Biochemist: What is the target?

Structural biologist: A gamma-glutamylcyclotransferase family protein from Bacillaceae, possibly just one domain of it. The site is a patch of strands and loops, where exposed aromatic rings sit among charged side chains.

Biochemist: The target sequence is: MTTYYVFCYGTLRKNQANHHVLSGAICISEYCWVKGTLFDTKRGYPVLHKIDKLDAVYGELYQVDKAGLHLLDELEGYTSCEANDNLYERMIQTVFTKQGELDAFVYIEGKNQSMCEMYIKSGDWNTYCSQEQ

The starting minibinder, 71 residues long, is: SASEEAKREAVRALARYQDRMPGVTDSDIAAIGFADDEERERVARRIIEKYLDILGEAAEEVREALEALLQ

Predicted structure:
């Protein structure tokens, strides 16, 4: 059975609004990171951007099957690599964990989207959300 | 030992300025975030010593973050 690694930095994380979409997934790491820059979209979710100066963006790593990946694609507004209106692009990125590096899917800002409203200095959506209280 | 906040800040700063410090690898940055205190301090001291001039001018943020780990 084919499975996929997916890095989650936003609403799919534990204790976040969409975590239930990962109910069938295996959590591989609860604390890991990718190179990138995190922004608040001001729409209730974050966006990962790959621009000039890259920070650390913190998240969690999950293993899903093909059906699980399709559910994530639907949630993230991704249809194919050729589509011009994807909300997020699904890309392979290196993920750094306590056990080492591995490649995983990450949903990053779509090719023709402009969602980067507010820079999140911490690179951590959970920390950012708790400080907004 | 170093707080989680201090470790996160150091990782962020190193990742941000990594292009200015070609001897700092992704593995070095991962060690700052995930290694035990002894390894983290060893890596932090090595980076400070090697890049003293850059850290004193353009990347002062990195120097401050790494020195916070060595408290």
């Amino acid at each position: 059975m084919t499975t996929y690694y997916v890095f989650c930095y936003g609403t799919l994380r534990k204790n976040q609004a969409n975590h239930h979409v990962l109910s069938g997934a295996i959590c591989i790491s609860e604390y890991c990171w990718v190179k990138g820059t995190l922004f608040d979209t001001k729409r209730g979710y974050p966006v990962l951007h790959k621009i000039d100066k890259l920070d650390a963006v913190y998240g969690e790593l999950y293993q899903v099957d093909k059906a699980g990946l399709h559910l994530l694609d639907e949630l993230e507004g991704y249809t194919s690599c050729e589509a011009n209106d994807n909300l997020y692009e699904r890309m392979i990125q290196t993920v750094f964990t306590k056990q080492g590096e591995l490649d995983a899917f990450v949903y990053i800002e779509g090719k023709n989207q402009s969602m980067c409203e507010m820079y999140i200095k911490s690179g951590d959506w959970n920390t950012y959300c708790s400080q907004e209280q | 030992s170093a707080s989680e906040e201090a470790k996160r800040e150091a990782v962020r700063a190193l990742a941000r300025y990594q292009d200015r410090m070609p001897g700092v690898t992704d593995s070095d940055i991962a060690a700052i975030g995930f290694a035990d205190d002894e390894e983290r301090e060893r890596v932090a001291r090595r980076i400070i010593e090697k890049y003293l001039d850059i850290l004193g001018e353009a990347a002062e943020e990195v120097r401050e973050a790494l020195e916070a780990l060595l408290q």

How do they meet?

Structural biologist: All structures and binding outcomes here are computed, not measured. From binder helix 1, Arg12 and Arg16 form salt bridges with target Asp55. From helix 2, Asp26 pairs with target Lys35, and Phe34 lies against target Tyr31, Trp33 and Phe96.

Biochemist: Call the best design so far the parent. What is your verdict on V11I with R16N?

Structural biologist: Unfavourable; predicted binding goes down. In the parent, Val11 touches target Trp33 and Arg16 pairs with target Asp55. Losing that charge may hurt, but this design has no reliable pose, and the changes cannot be separated.

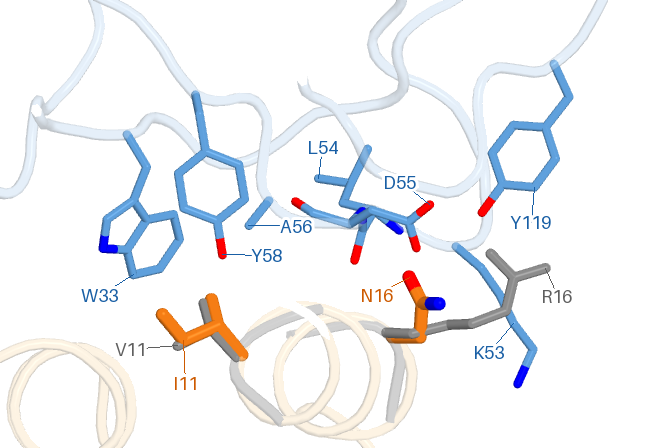
R16N and V11I overlaid on the parent's pose near target Trp33 and Asp55, with old side chains gray, new ones orange and target residues blue. Each close-up shows one of several predicted models, with close polar atoms joined by dashes; the discussion ignores those that don't recur across predictions.

Biochemist: How is binding affected by A30M?

Structural biologist: Very positively, in the prediction, so this becomes the parent. Binder Ala30 only grazes target Trp33, whereas methionine reaches Trp33, Phe96, Gly100 and Glu101. Its long, flexible, nonpolar chain probably fills space beside the rings, outweighing contacts lost by binder Arg8 and Ile29.

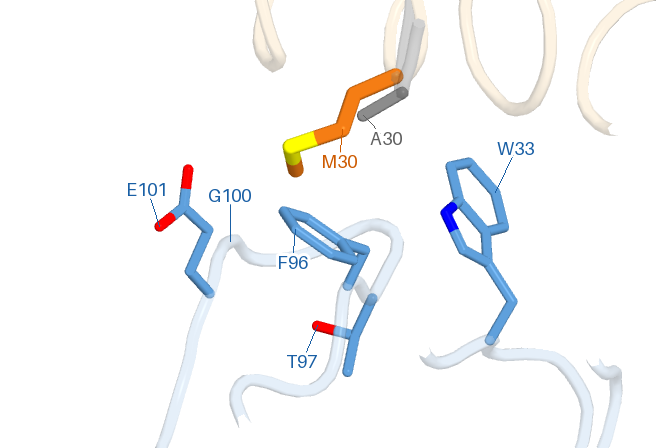
A30M beside target Trp33, Phe96, Gly100 and Glu101.

Biochemist: How does D26E compare with the parent?

Structural biologist: Its predicted affinity falls far short. Binder Asp26 pairs with target Lys35 and rests on Phe96, close to Glu101. Glutamate keeps the charge, so its extra length may be the problem, though no dependable pose confirms that.

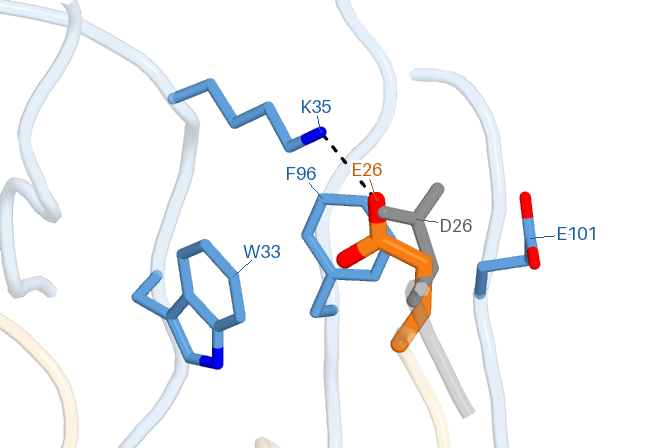
D26E with target Lys35, Phe96 and Glu101.

Biochemist: Do R8S, E9S and A15Q reduce affinity?

Structural biologist: Yes, computed affinity drops sharply. On the parent's first helix, Arg8 contacts target Tyr31, Tyr58 and Asp124, Glu9 brushes target Lys121, and Ala15 meets target Asp55. The new contacts are uncertain, so no single change takes the blame.

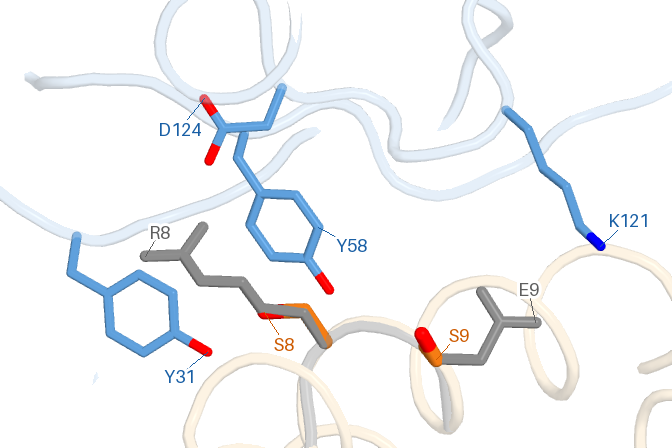
R8S and E9S on the parent's pose, near target Tyr31, Tyr58, Lys121 and Asp124.

Biochemist: Would you anticipate weaker binding with R8I, R12K and F34R?

Structural biologist: Yes, much weaker binding is expected, and the binder's placement is unclear. Replacing its Phe34 puts a charge where a ring meets the target's aromatic patch. That could be costly, as could removing its two salt-bridging arginines.

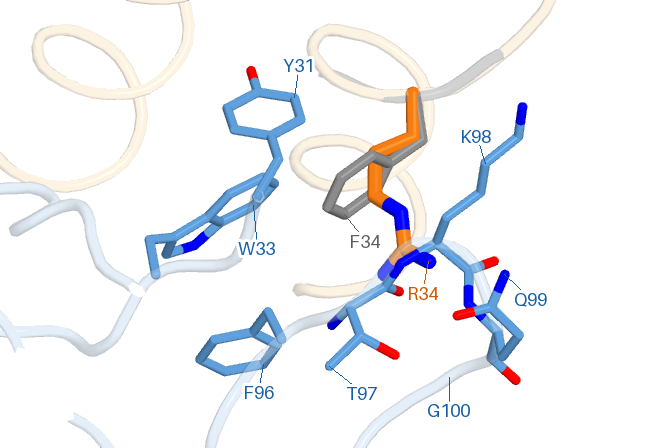
F34R on the parent's pose, against target Tyr31, Trp33 and Phe96.

Biochemist: Is D26E with G33R and E61R an upgrade?

Structural biologist: No, it is a large predicted downgrade, without a trustworthy pose. The parent's Gly33 skims target Tyr31 and Trp33, and its Glu61 pairs with target Lys121. D26E already does badly alone, so the arginines' effects remain unknown.

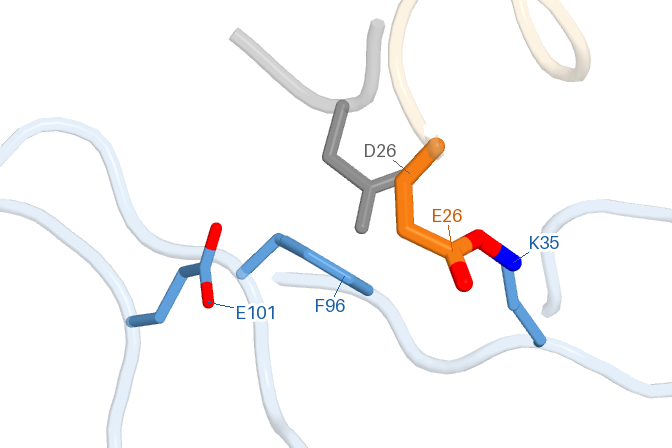
D26E near target Lys35, Phe96 and Glu101.

Biochemist: What verdict would you give A15G, M30I and E61M?

Structural biologist: Strongly unfavourable; modelled binding goes down. Glycine may loosen helix 1, branched isoleucine may lack the reach of binder Met30, and E61M removes the charge facing target Lys121. With the pose unresolved, these are only possibilities.

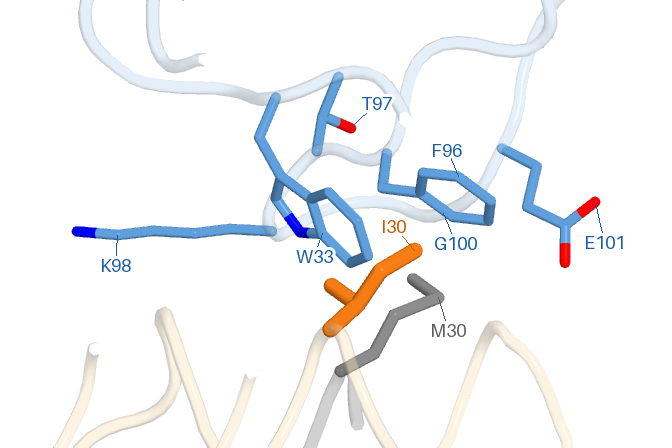
M30I beside target Trp33, Phe96 and Glu101.

Biochemist: How do R12Q and A15V affect binding?

Structural biologist: Very positively, by prediction, and both carry forward. Binder Arg12 pairs with target Asp55 but sits near the positive Lys121. Glutamine trades that salt bridge for hydrogen bonds to the backbone of target Ala56 and Ser122, probably easing repulsion too. Binder Val15 keeps alanine's contact with target Asp55 and adds Lys35 and Ala56. Either change, or both, could supply the gain.

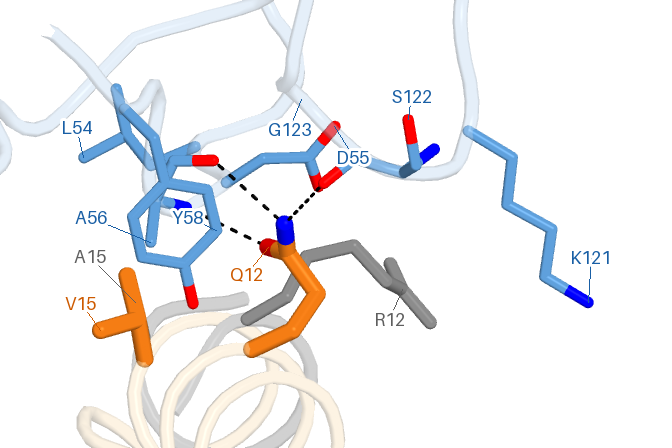
R12Q and A15V with target Asp55, Ala56, Lys121 and Ser122.

Biochemist: How does F34I compare with this parent?

Structural biologist: It falls far short in predicted affinity. Isoleucine still touches target Tyr31, Trp33, Thr97 and Lys98 but misses Phe96, and binder Ile29 loses target Trp33. A broad ring seems to span this patch better.

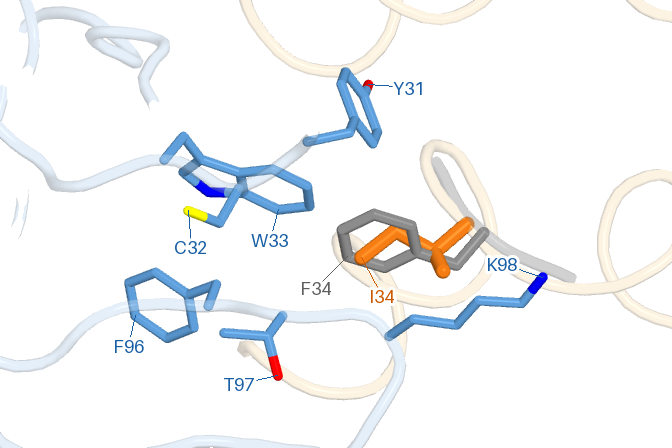
F34I among target Tyr31, Trp33, Phe96 and Lys98.

Biochemist: Does I29V reduce affinity?

Structural biologist: No, computed affinity seems steady, and the parent stays. Both side chains rest against target Trp33, suggesting that isoleucine's extra carbon adds little.

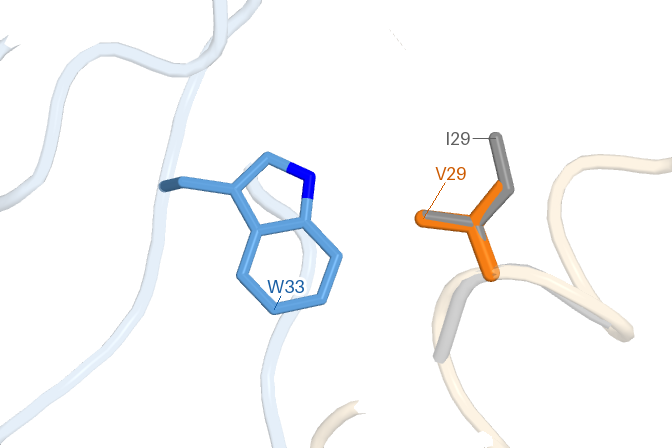
I29V next to target Trp33.

Biochemist: Would you expect Q12E with D26P to bind less well?

Structural biologist: Yes, far weaker binding is predicted, with no settled pose. Glutamate would bring negative charge near target Asp55, while proline gives up the salt bridge to target Lys35 and may disturb helix 2.

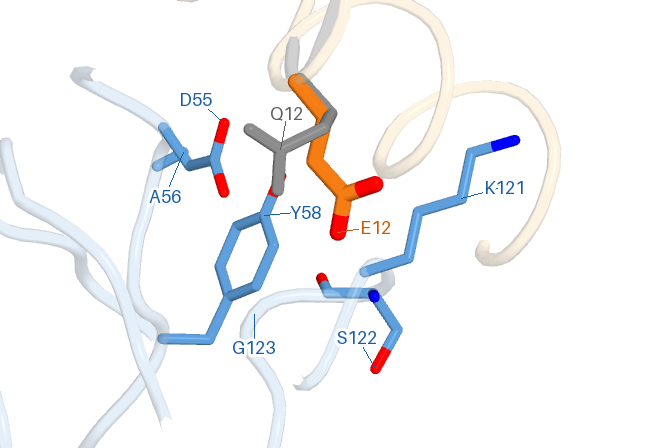
Q12E on the parent's pose, near target Asp55, Ala56 and Ser122.

Biochemist: Are A6E, R8A and E57D an upgrade?

Structural biologist: Yes, a predicted upgrade, and the new parent. The contacts don't explain it. Binder Ala8 keeps its backbone hydrogen bond to target Tyr58 but loses arginine's contacts with target Tyr31 and Asp124. Binder positions 6 and 57 make no lasting contact before or after.

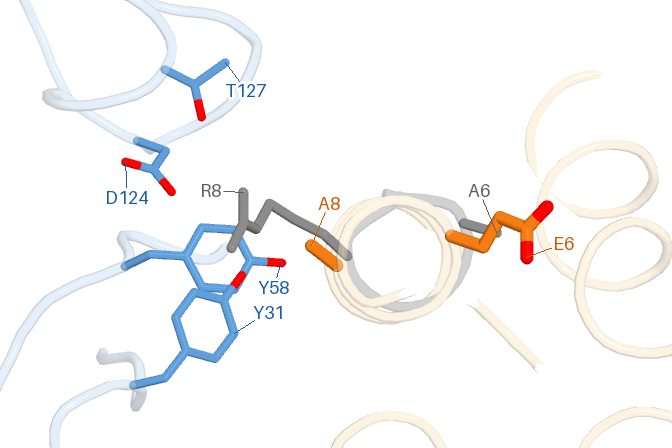
R8A and A6E with target Tyr31, Tyr58 and Asp124.

Biochemist: Your verdict on V11L, Y17S and Q18D?

Structural biologist: Unfavourable; predicted binding falls steeply. The parent's Val11 nestles against target Trp33 and Tyr58, its Gln18 hydrogen-bonds to target Lys35, and its Tyr17 has no steady partner on the target. Leucine might crowd the rings, but the new arrangement is uncertain.

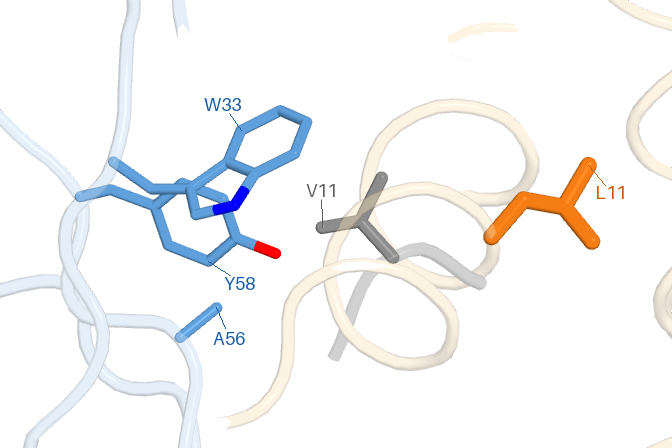
V11L on the parent's pose, beside target Trp33, Ala56 and Tyr58.

Biochemist: How is binding affected by Q12K?

Structural biologist: Very negatively, in the model. Lysine loses glutamine's hydrogen bonds to target Ala56 and Ser122 and bonds to the backbone of Lys121 instead, much as arginine does. Binder Val15 also loses target Ala56. This suggests that a neutral amide suits the spot better than a long, positive chain.

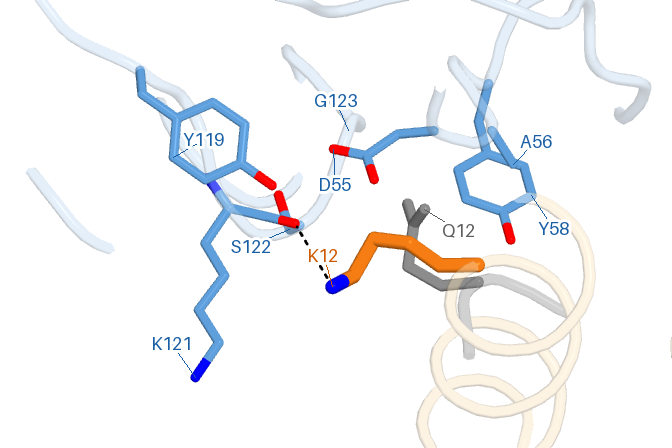
Q12K with target Asp55, Ala56, Lys121 and Ser122.

Biochemist: How does the design with V11I, V15I and F34H compare?

Structural biologist: It falls far below the parent in predicted binding and cannot be placed reliably. Both binder valines already touch the target, so larger residues may crowd it, while histidine offers the aromatic patch a smaller, more polar ring.

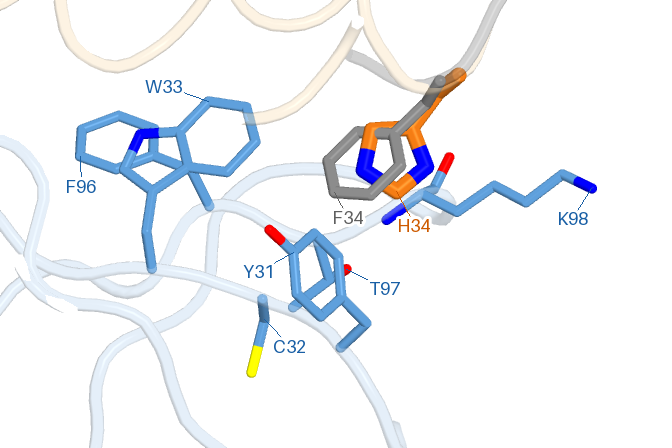
F34H on the parent's pose, near target Trp33, Phe96 and Lys98.

Biochemist: Do V11E and M30E reduce affinity?

Structural biologist: Yes, modelled affinity decreases greatly. Both parent residues lie against target Trp33. No convincing pose emerges, but burying carboxylates there would probably cost them water without providing a compensating partner.

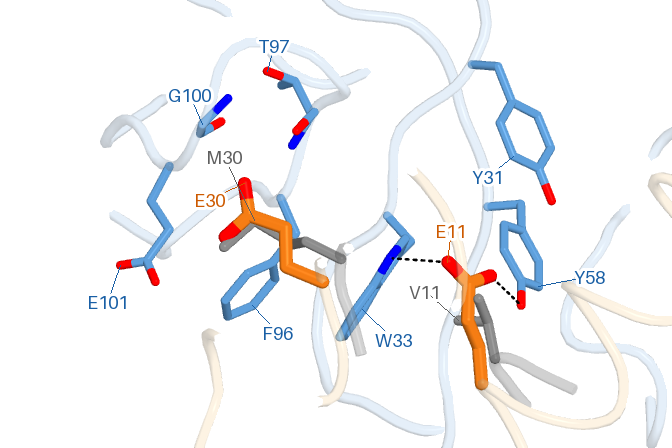
M30E and V11E with target Trp33, Tyr58, Phe96 and Glu101.

Biochemist: Would you anticipate weaker binding from E41R, V43T and D53P?

Structural biologist: No, comparable binding is expected, and the parent is kept. These helix 3 positions have no stable target contact in either design. Binder Arg16 gains a hydrogen bond to target Tyr119 without evident benefit.

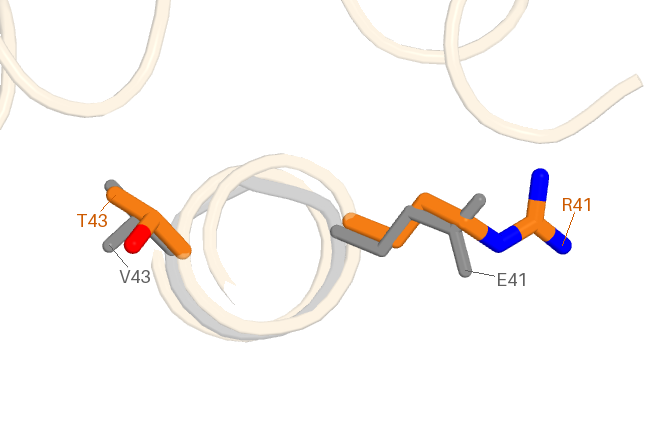
E41R and V43T, with no target residue close enough to draw.

Biochemist: Which design is best overall?

Structural biologist: The one carrying A6E, R8A, R12Q, A15V, A30M and E57D. It has a confidently modelled interface and far better predicted binding than the start.

Its sequence is: SASEEEKAEAVQALVRYQDRMPGVTDSDIMAIGFADDEERERVARRIIEKYLDILGDAAEEVREALEALLQ

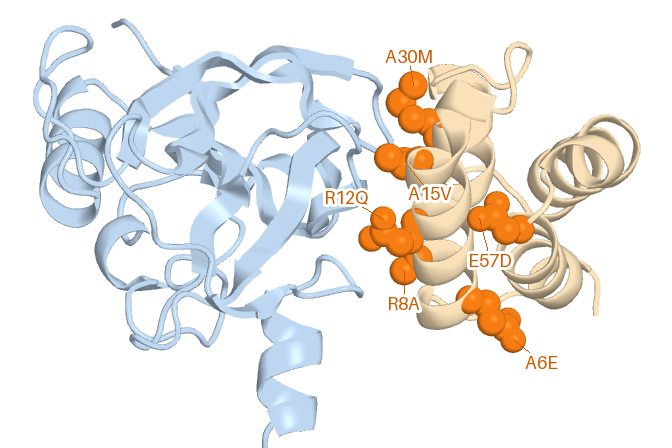
The final complex, with the target pale blue, the binder pale orange and side chains differing from the start as orange spheres.

Biochemist: What does this target want from a binder?

Structural biologist: The predictions favour nonpolar cover over target Trp33 and Phe96: a long methionine at binder position 30 and phenylalanine at 34, supported by valine at 11 and either isoleucine or valine at 29. Near target Asp55 and Ala56, they favour a neutral glutamine at binder position 12 that bonds to the target's backbone, alongside valine at 15. A short aspartate at 26 suits target Lys35, and the best design also keeps Arg16 and Gln18 as polar partners, though it does without arginine at 8.

They disfavour lengthening binder Asp26, putting lysine at 12 or trading the ring at 34 for isoleucine. Charges facing the aromatic patch and larger residues at 11 also look risky, although that evidence comes only from combined changes.